# Side-chain swaps in a nanobody against a bacterial acyltransferase

The surface this nanobody covers is a patch of short strands and connecting loops on a bacterial acyltransferase. It mixes arginines and acidic residues with small side chains such as serine, alanine and proline. All the structures and binding effects described here are computed, and none has been measured.

Target sequence: MNLRSTARSNPLGPNHPVIISTRRAGARLTIGDDFGMTGGSLVCDERISIGDRVWVGANTVIADTDFHPLQPQQRKAAPLDAKTAPIAIADDVFIGMDALILKGVSIGAGAVIGAGSVLRRDVPAGAIVAGNPAVVVGELTD

Starting nanobody: QVQLVESGGGLVQVGGSLRLSCVVSGSFSINKPIGWYRQAPGKRREMVADIFSPTRIDYAGSVKGRFTISRDNAKKTSYLQMNNVKPEDTGVYYCRLFTIDNYWGQGTQVTVSS

Folding the sequences together gives this model.
Amino acid sequence: MNLRSTARSNPLGPNHPVIISTRRAGARLTIGDDFGMTGGSLVCDERISIGDRVWVGANTVIADTDFHPLQPQQRKAAPLDAKTAPIAIADDVFIGMDALILKGVSIGAGAVIGAGSVLRRDVPAGAIVAGNPAVVVGELTD
Amino acid sequence: QVQLVESGGGLVQVGGSLRLSCVVSGSFSINKPIGWYRQAPGKRREMVADIFSPTRIDYAGSVKGRFTISRDNAKKTSYLQMNNVKPEDTGVYYCRLFTIDNYWGQGTQVTVSS
């Protein structure tokens, strides 16, 4: 695992140190071998599984929670009672800088997530996705 | 719409074995992870095992080395092989499909007797 939290470790420099949070009882984060991340945040309130050789570009956020309820009355009554859904990131995934990986997303092996992308839906193995919401824009070829 | 049905629960002697099955029906991506959870009376539901892919399997520390999770995508079924069971393994076992909508089965009772 390689967590780059200082400016010397990446030419883009992190906007803050890497933050890894498991905030709820029973939250489970698993990360495979050769994981790399520069700045950014992993917020796991339920379940995040990250495979081997996953590289995460500068300042990307991966969160399996809405952080707060979406309905205003629920948010007033219980502000920390947010919906969660698991995130799965398979082996050999590359995630560009400043991406947002939202709850319930599965990313297939070898996929490439373009910088600045917002993932709200699953990404097929080997796909190249970009945008907000992210859409398939290509496929990785040898 | 997704439905999950667990089966294979029952009475098992300490040190024995039991195999649980979870059949998933309805529309879903066949690549979504499946998890097994259990709940003993008076306790919160706890993770037992999950399988994200053939190479991404995780176990709770209390069952590691004794339980094995697997899946058969053609049958849309996950299995939990429970070996060398202990009294603390007693509870209702649930399977779960890891989607945004958080689908759960109805549960199957496992009772470990001495």
């Amino acid at each position: 695992m390689n967590l780059r939290s200082t400016a010397r470790s990446n030419p883009l420099g992190p906007n803050h140190p890497v933050i890894i949070s498991t905030r709820r009882a029973g939250a489970r984060l698993t990360i495979g071998d050769d994981f790399g991340m520069t700045g950014g945040s992993l917020v796991c309130d339920e379940r995040i599984s990250i495979g081997d050789r996953v590289w995460v570009g500068a300042n990307t956020v991966i969160a399996d929670t809405d952080f707060h309820p979406l309905q205003p009355q629920q948010r007033k009554a219980a502000p920390l009672d947010a919906k969660t859904a698991p995130i799965a990131i398979a082996d050999d995934v590359f995630i560009g800088m400043d991406a947002l990986i939202l709850k319930g997303v599965s990313i297939g092996a070898g996929a490439v997530i373009g910088a600045g992308s917002v993932l709200r839906r699953d990404v097929p193995a080997g796909a190249i996705v970009a945008g907000n919401p992210a859409v398939v824009v290509g496929e990785l070829t040898d | 719409q997704v439905q999950l049905v667990e089966s294979g629960g029952g009475l098992v002697q300490v040190g024995g074995s039991l195999r649980l099955s979870c059949v998933v029906s309805g529309s879903f991506s066949i690549n979504k992870p499946i998890g097994w959870y259990r709940q003993a009376p008076g306790k919160r539901r706890e993770m037992v095992a999950d399988i994200f892919s053939p190479t991404r399997i995780d176990y709770a520390g209390s069952v590691k080395g004794r339980f094995t999770i697997s899946r058969d995508n053609a049958k849309k079924t996950s299995y939990l092989q429970m070996n060398n069971v202990k009294p603390e393994d007693t509870g209702v076992y649930y399977c779960r499909l890891f989607t945004i909508d958080n689908y759960w089965g109805q549960g199957t009772q496992v009772t470990v007797s001495s």

Residues are numbered sequentially along each chain, without an antibody numbering scheme. Every swap is made in the binder, and each mutant is compared with the template, meaning the best design so far.

## K32S

What happens when serine replaces the binder's Lys32, a CDR1 residue that hydrogen-bonds to the target's Ser106 and forms a salt bridge while packing against its Asp122?

The mutant ranks far lower, and the model cannot place it reliably. Serine is short and neutral, so the lost pairing with Asp122 is a likely cause.

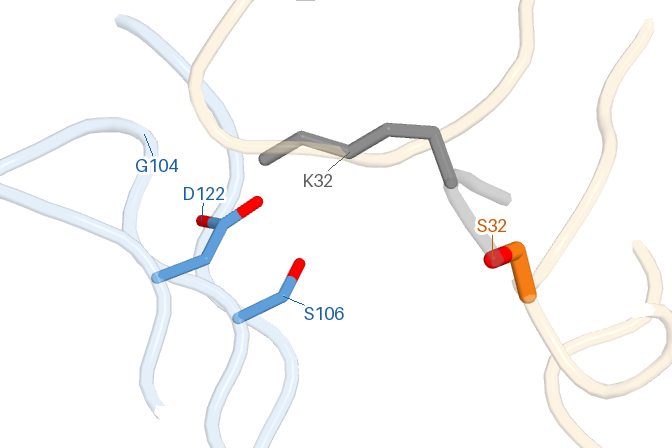
K32S beside the target's Gly104, Ser106 and Asp122, with the old side chain in gray, the new one in orange and target residues in blue. Each close-up shows one of several predicted models, with close polar atoms joined by dashes; a bond that most other predictions lack is treated as absent in the text.

## F52Y

In CDR2, the binder's Phe52 rests against the target's Arg47, Ser49 and Ala88. How does tyrosine do there?

It underperforms in silico, with no dependable binding mode. Tyrosine adds only a hydroxyl, which suggests that this spot has little tolerance for extra length or polarity.

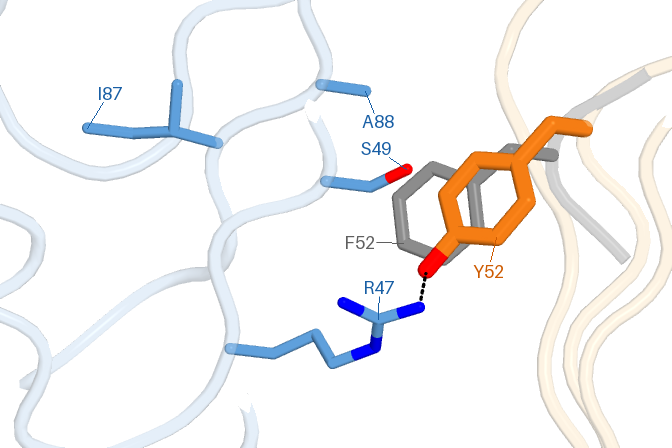
F52Y with the target's Arg47, Ser49 and Ala88.

## R56A

The binder's Arg56, also in CDR2, lies against the target's Gly51 and forms a salt bridge with its Asp52. What does trimming it to alanine do?

The predicted effect is negative, and the nanobody's placement becomes uncertain. A methyl group offers neither reach nor charge, which probably leaves Asp52 without a partner.

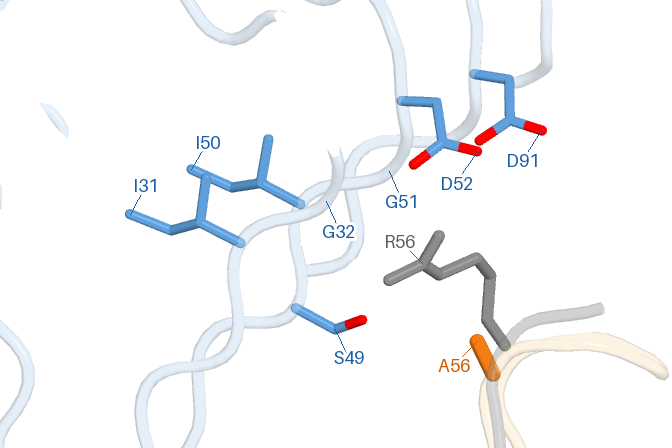
R56A with the target's Gly51, Asp52 and Asp91.

## F52L, D58N, T99V and N102T

What if four binder positions change together? Phe52 sits on the target's Arg47, Ser49 and Ala88, and Asp58 pairs with its Arg28 and Arg47. In CDR3, Thr99 grazes the target's Ala85 and Pro86, while Asn102 hydrogen-bonds to the backbone of its Thr84.

This mutant is expected to be a much weaker binder and yields no trustworthy complex. Neutralizing Asp58 between two arginines may contribute, but no single swap can be blamed.

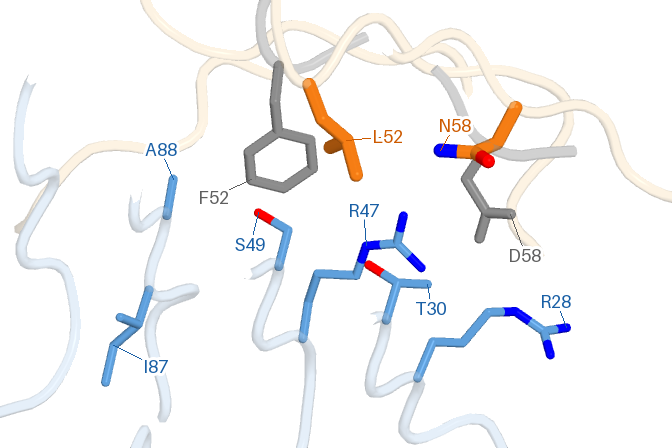
F52L and D58N with the target's Arg28, Arg47, Ser49 and Ala88.

## K32S, P33L, D50Y and R56I

The binder's Lys32, Asp50 and Arg56 form salt bridges with the target's Asp122, Arg47 and Asp52 respectively, and its Pro33 touches the target's Ala88. How does it fare with uncharged replacements at all four?

It ranks far lower, without settling on the target. Three charge pairs are removed at once, although K32S alone already causes a large drop, so the other swaps cannot be judged here.

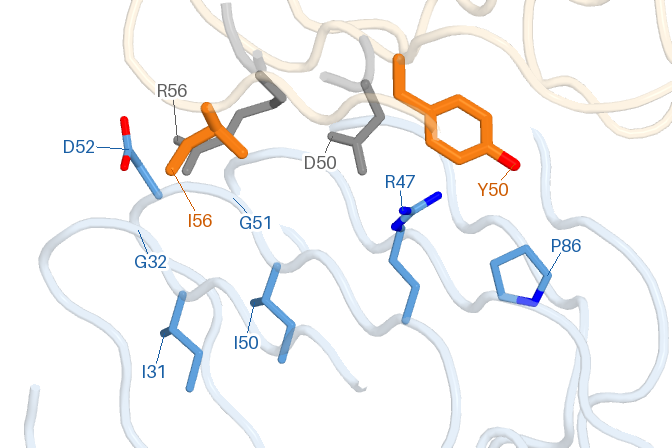
R56I and D50Y with the target's Arg47, Gly51, Asp52 and Pro86.

## R96T

In CDR3, the binder's Arg96 forms a salt bridge with the target's Glu46 and leans on its Pro86. What follows from a swap to threonine?

The predicted effect is strongly negative, and no clear arrangement emerges. Short, branched threonine may reach neither partner, though this mutant cannot show which contact matters more.

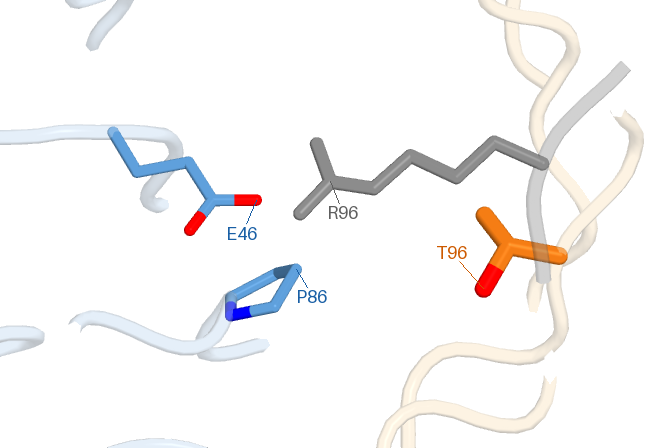
R96T with the target's Glu46 and Pro86.

## R56E

How does reversing the charge of the binder's Arg56 affect a position that touches the target's Gly51 and pairs with its Asp52?

The mutant underperforms badly in silico, and its docking is unresolved. It falls further than R56A, plausibly because glutamate both removes the attraction and repels Asp52, with the target's Asp91 also nearby.

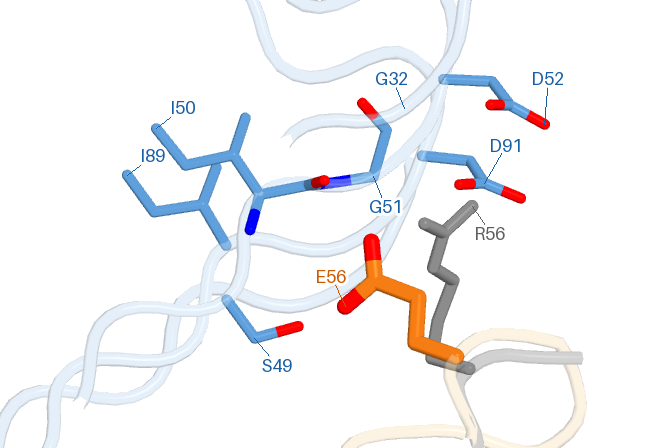
R56E laid onto the earlier design's pose, with the target's Gly51, Asp52 and Asp91.

## D58G

The binder's Asp58, in CDR2, forms salt bridges with both Arg28 and Arg47 of the target. What happens with glycine in its place?

A weaker binder is expected, and the model is unsure where it sits. Glycine gives up a carboxylate that serves two arginines, and it may also loosen the backbone.

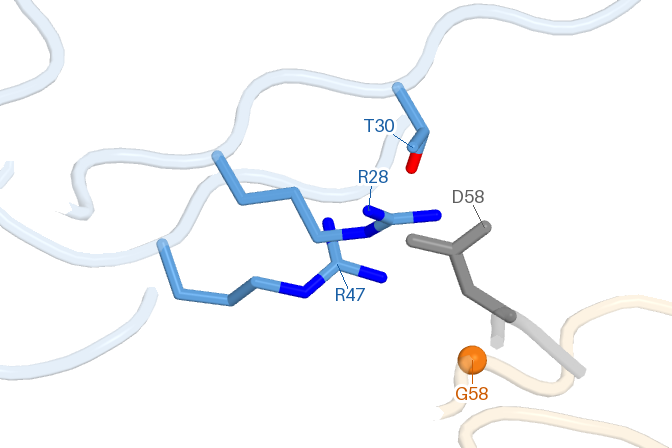
D58G with the target's Arg28, Thr30 and Arg47.

## D50T, T55S, R96G and F98M

The binder's Asp50 pairs with the target's Arg47, its Arg96 meets the target's Glu46 and Pro86, and its Phe98 lies against the target's Arg47 and Pro86. Its Thr55 has no lasting contact. What comes of swapping all four?

The result ranks far lower and has no reliable orientation. Two charges and an aromatic ring disappear from around Glu46, Arg47 and Pro86, which may explain the drop, but their shares are unknown.

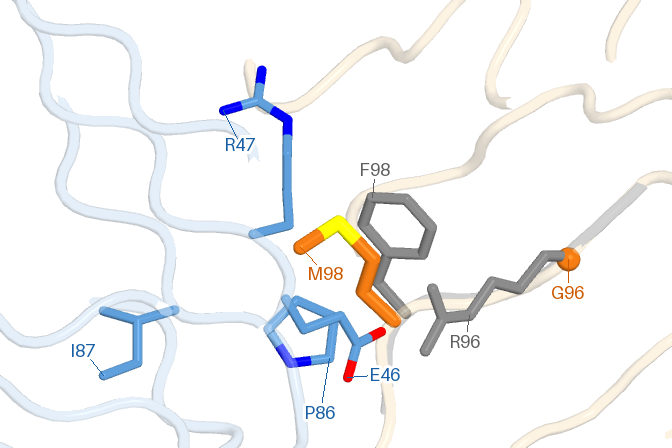
F98M and R96G laid onto the earlier design's pose, with the target's Glu46, Arg47 and Pro86.

## K32D

What does aspartate do in place of the binder's Lys32, the partner of the target's Ser106 and Asp122?

Its predicted effect is strongly negative, leaving the complex poorly defined. An acid would probably repel Asp122. Since neutral serine also causes a large drop, the position seems to need lysine's charge, its reach or both.

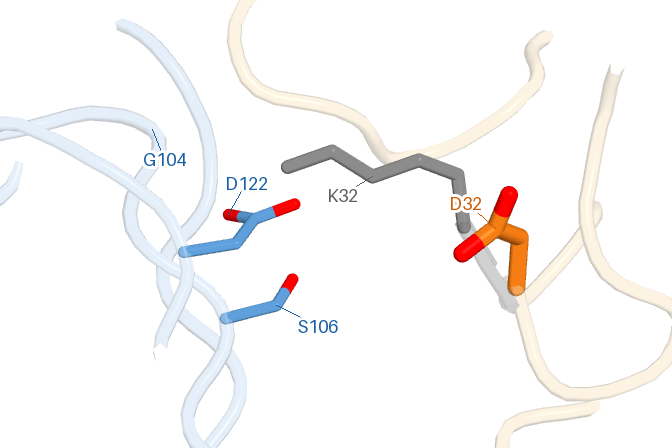
K32D with the target's Gly104, Ser106 and Asp122.

## P33N, R56P, R96K and I100W

On the binder, Pro33 touches the target's Ala88, Arg56 its Gly51 and Asp52, Arg96 its Glu46 and Pro86, and Ile100 its Gly104. How does this set of replacements compare?

It is expected to bind far more weakly, and the model finds no convincing fit. Proline at 56 loses a charge and restricts the backbone, while tryptophan at 100 adds considerable bulk. Either could contribute, as could the other two swaps.

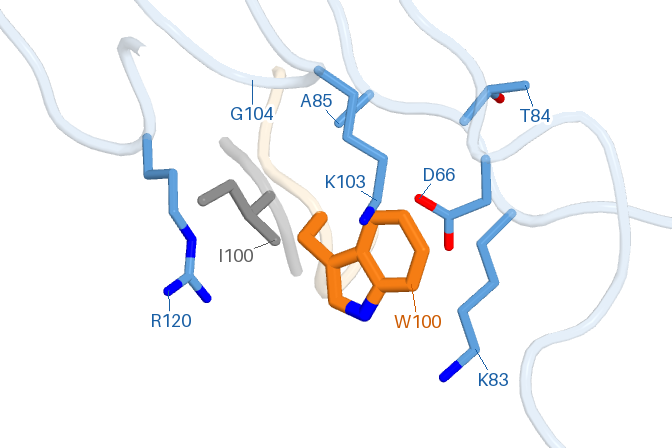
I100W laid onto the earlier design's pose, with the target's Thr84, Lys103, Gly104 and Arg120.

## P33L

The binder's Pro33, in CDR1, nestles against the target's Ala88. What does leucine do there on its own?

The mutant ranks lower, and its position on the target is doubtful. Leucine is also nonpolar, so the cost may come from its greater size or from losing proline's hold on the loop's shape.

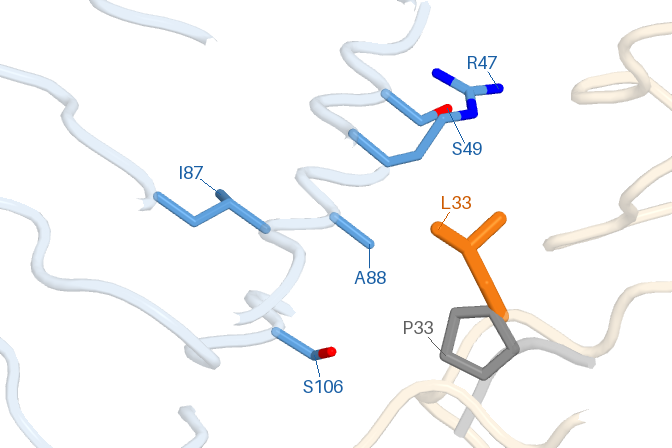
P33L with the target's Arg47, Ser49, Ala88 and Ser106.

## T55D

What happens when aspartate replaces the binder's Thr55, a CDR2 residue with no consistent target contact?

The mutant ranks about level with the template, and the swap is not kept. Asp55 finds no regular partner either, which likely explains the tolerance. Elsewhere, the binder's Arg56 gains a salt bridge with the target's Asp91, while its Ile100 loses touch with the target's Gly104.

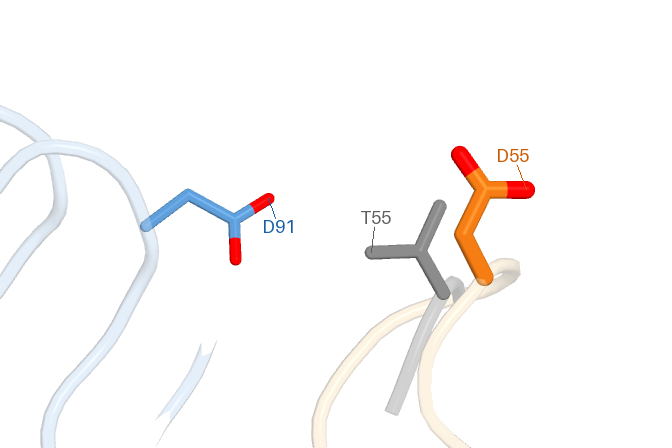
T55D with the target's Asp91.

## R56A, F98N, I100A and N102G

What if four binder side chains shrink? Arg56 contacts the target's Gly51 and Asp52, Phe98 its Arg47 and Pro86, Ile100 its Gly104, and Asn102 the backbone of its Thr84.

The mutant underperforms in silico and lacks a well-defined binding mode. R56A alone also ranks lower, so this says little about the three CDR3 swaps.

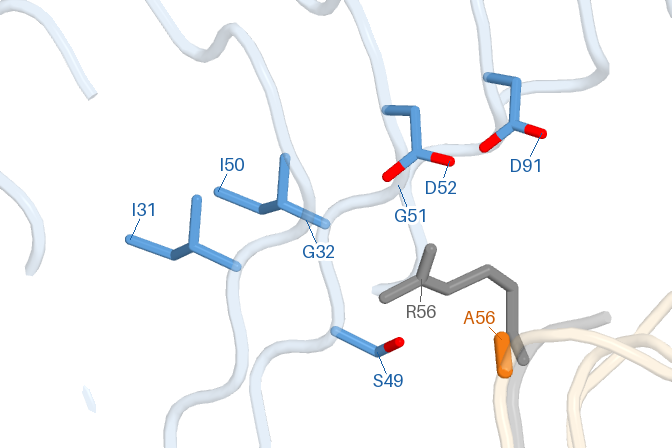
R56A with the target's Gly51, Asp52 and Asp91.

## I30P, R56K, F98Y and I100A

The binder's Ile30, in CDR1, makes no regular contact. Its Arg56 meets the target's Gly51 and Asp52, its Phe98 the target's Arg47 and Pro86, and its Ile100 the target's Gly104. What do these four swaps do together?

The mutant ranks higher and becomes the template, carrying all four forward. The nanobody shifts on the target. Its Lys56 keeps the salt bridge to Asp52, its Tyr98 keeps both of phenylalanine's contacts, and its Pro30 still has no steady partner. Its Ala100 packs against the target's Arg121 and uses its backbone to hydrogen-bond with the Gly104 backbone and with Asp122.

In the framework, the binder's Tyr37 gains a hydrogen bond to the target's Glu46, and its Arg44 approaches the like-charged target residue Arg24. The binder's Lys32 loses its bond to the target's Ser106. The smaller residue at 100 may let CDR3 lie closer, but the gain belongs to the set.

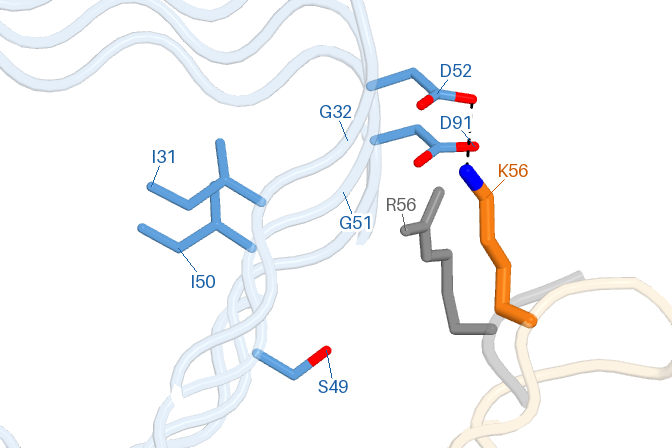
R56K with the target's Gly51, Asp52 and Asp91.

## P33K

In the new template, what does lysine do in place of the binder's Pro33, which still touches the target's Ala88?

A much weaker binder is expected, with no secure placement. As with leucine, added size or a looser loop could be responsible, and a positive charge near the target's Arg47 may add to the cost.

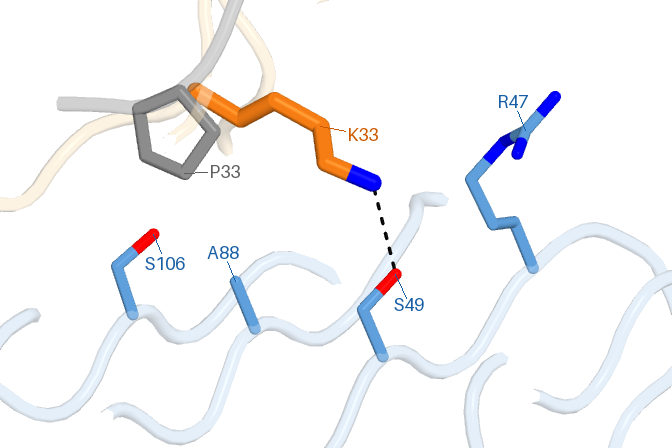
P33K with the target's Arg47, Ser49, Ala88 and Ser106.

## F52L

The binder's Phe52 now rests on the target's Ser49 and Ala88. How does leucine fare as a single swap?

It outperforms the template in silico and is carried forward. Leu52 keeps the Ala88 contact. The binder's Arg44 now packs against the target's Arg24, while its Lys32 stops packing against the target's Asp122. Given the tyrosine result, a compact nonpolar side chain seems to suit this spot. The earlier mutant containing F52L had three other swaps and a different template, either of which could account for its drop.

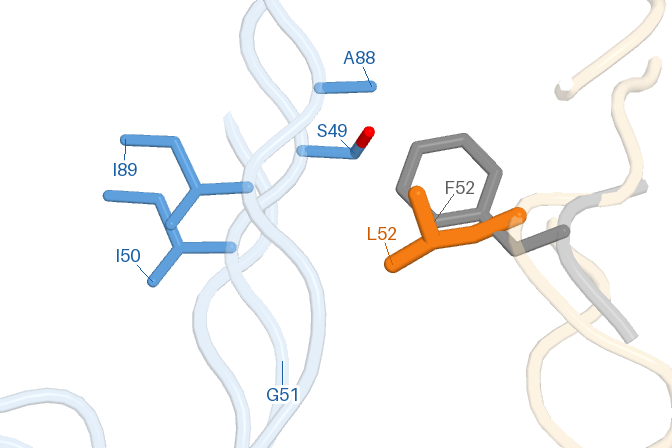
F52L with the target's Ser49, Gly51 and Ala88.

## R96H

The binder's Arg96 still pairs with the target's Glu46 and leans on its Pro86. What does histidine do here?

The predicted effect is positive, and this mutant becomes the template. His96 keeps the Pro86 contact but not the salt bridge, and the binder's framework residue Arg45 pairs with Glu46 instead. The binder's Tyr37 trades its hydrogen bond to Glu46 for packing on the target's Arg47 and Pro86. Its Pro33 loses contact with the target's Ala88, and its Tyr98 with Arg47.

A ring may cover Pro86 better than threonine could, while Arg45 takes over the charge pairing. Threonine was tested on the starting design, however, so the comparison is indirect.

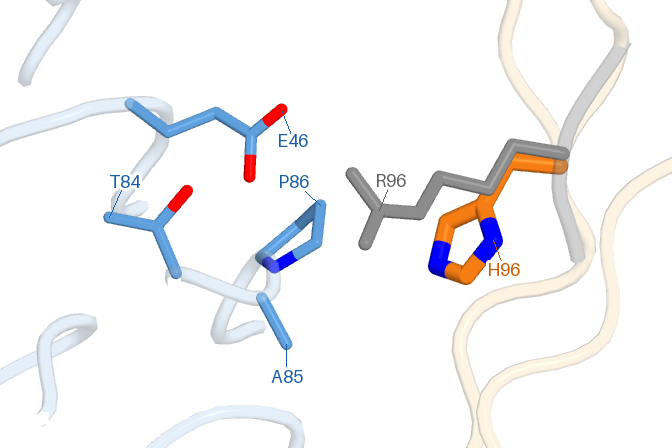
R96H with the target's Glu46, Thr84, Ala85 and Pro86.

## The design with I30P, F52L, R56K, R96H, F98Y and I100A

Which design ranks highest overall? It is the one carrying these six swaps, which ranks far above the starting nanobody and has a confidently predicted interface.

Final nanobody: QVQLVESGGGLVQVGGSLRLSCVVSGSFSPNKPIGWYRQAPGKRREMVADILSPTKIDYAGSVKGRFTISRDNAKKTSYLQMNNVKPEDTGVYYCHLYTADNYWGQGTQVTVSS

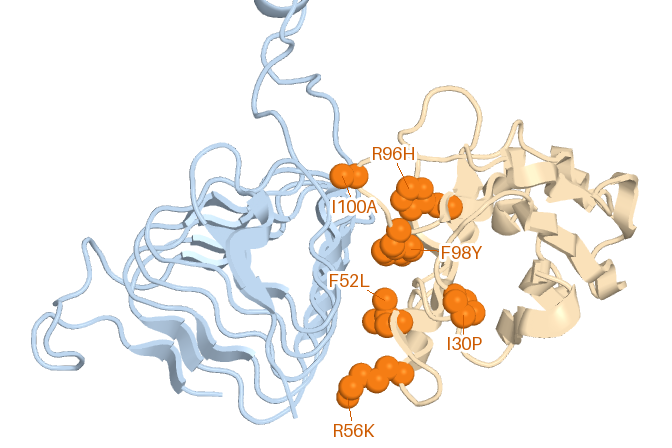
The whole final complex, with the target in pale blue, the binder in pale orange and the side chains that differ from the start as orange spheres.

## What does this target want from a binder?

The predictions favor matched charges across the patch. The binder's Lys32 faces the target's Asp122, and a lysine or arginine at binder position 56 faces the target's Asp52. The binder's Asp58 serves the target's Arg28 and Arg47, with its Asp50 also pairing with Arg47, though Asp50 was never swapped alone. The target's Glu46 retains a positive partner, in the final model the binder's Arg45.

Between these charges, the models favor close packing. The binder's Tyr37, His96, Tyr98 and Trp104 gather around the target's Pro86, and its compact Leu52 lies by the target's Ser49. Alanine at binder position 100 accompanies backbone hydrogen bonds to the target's Gly104 and Asp122, although its own contribution is not isolated.

On the binder, the predictions argue against short neutral or acidic residues at 32 and 56, leucine or lysine in place of Pro33, tyrosine at 52, glycine at 58 and threonine at 96. Position 55 appears indifferent to an added acid.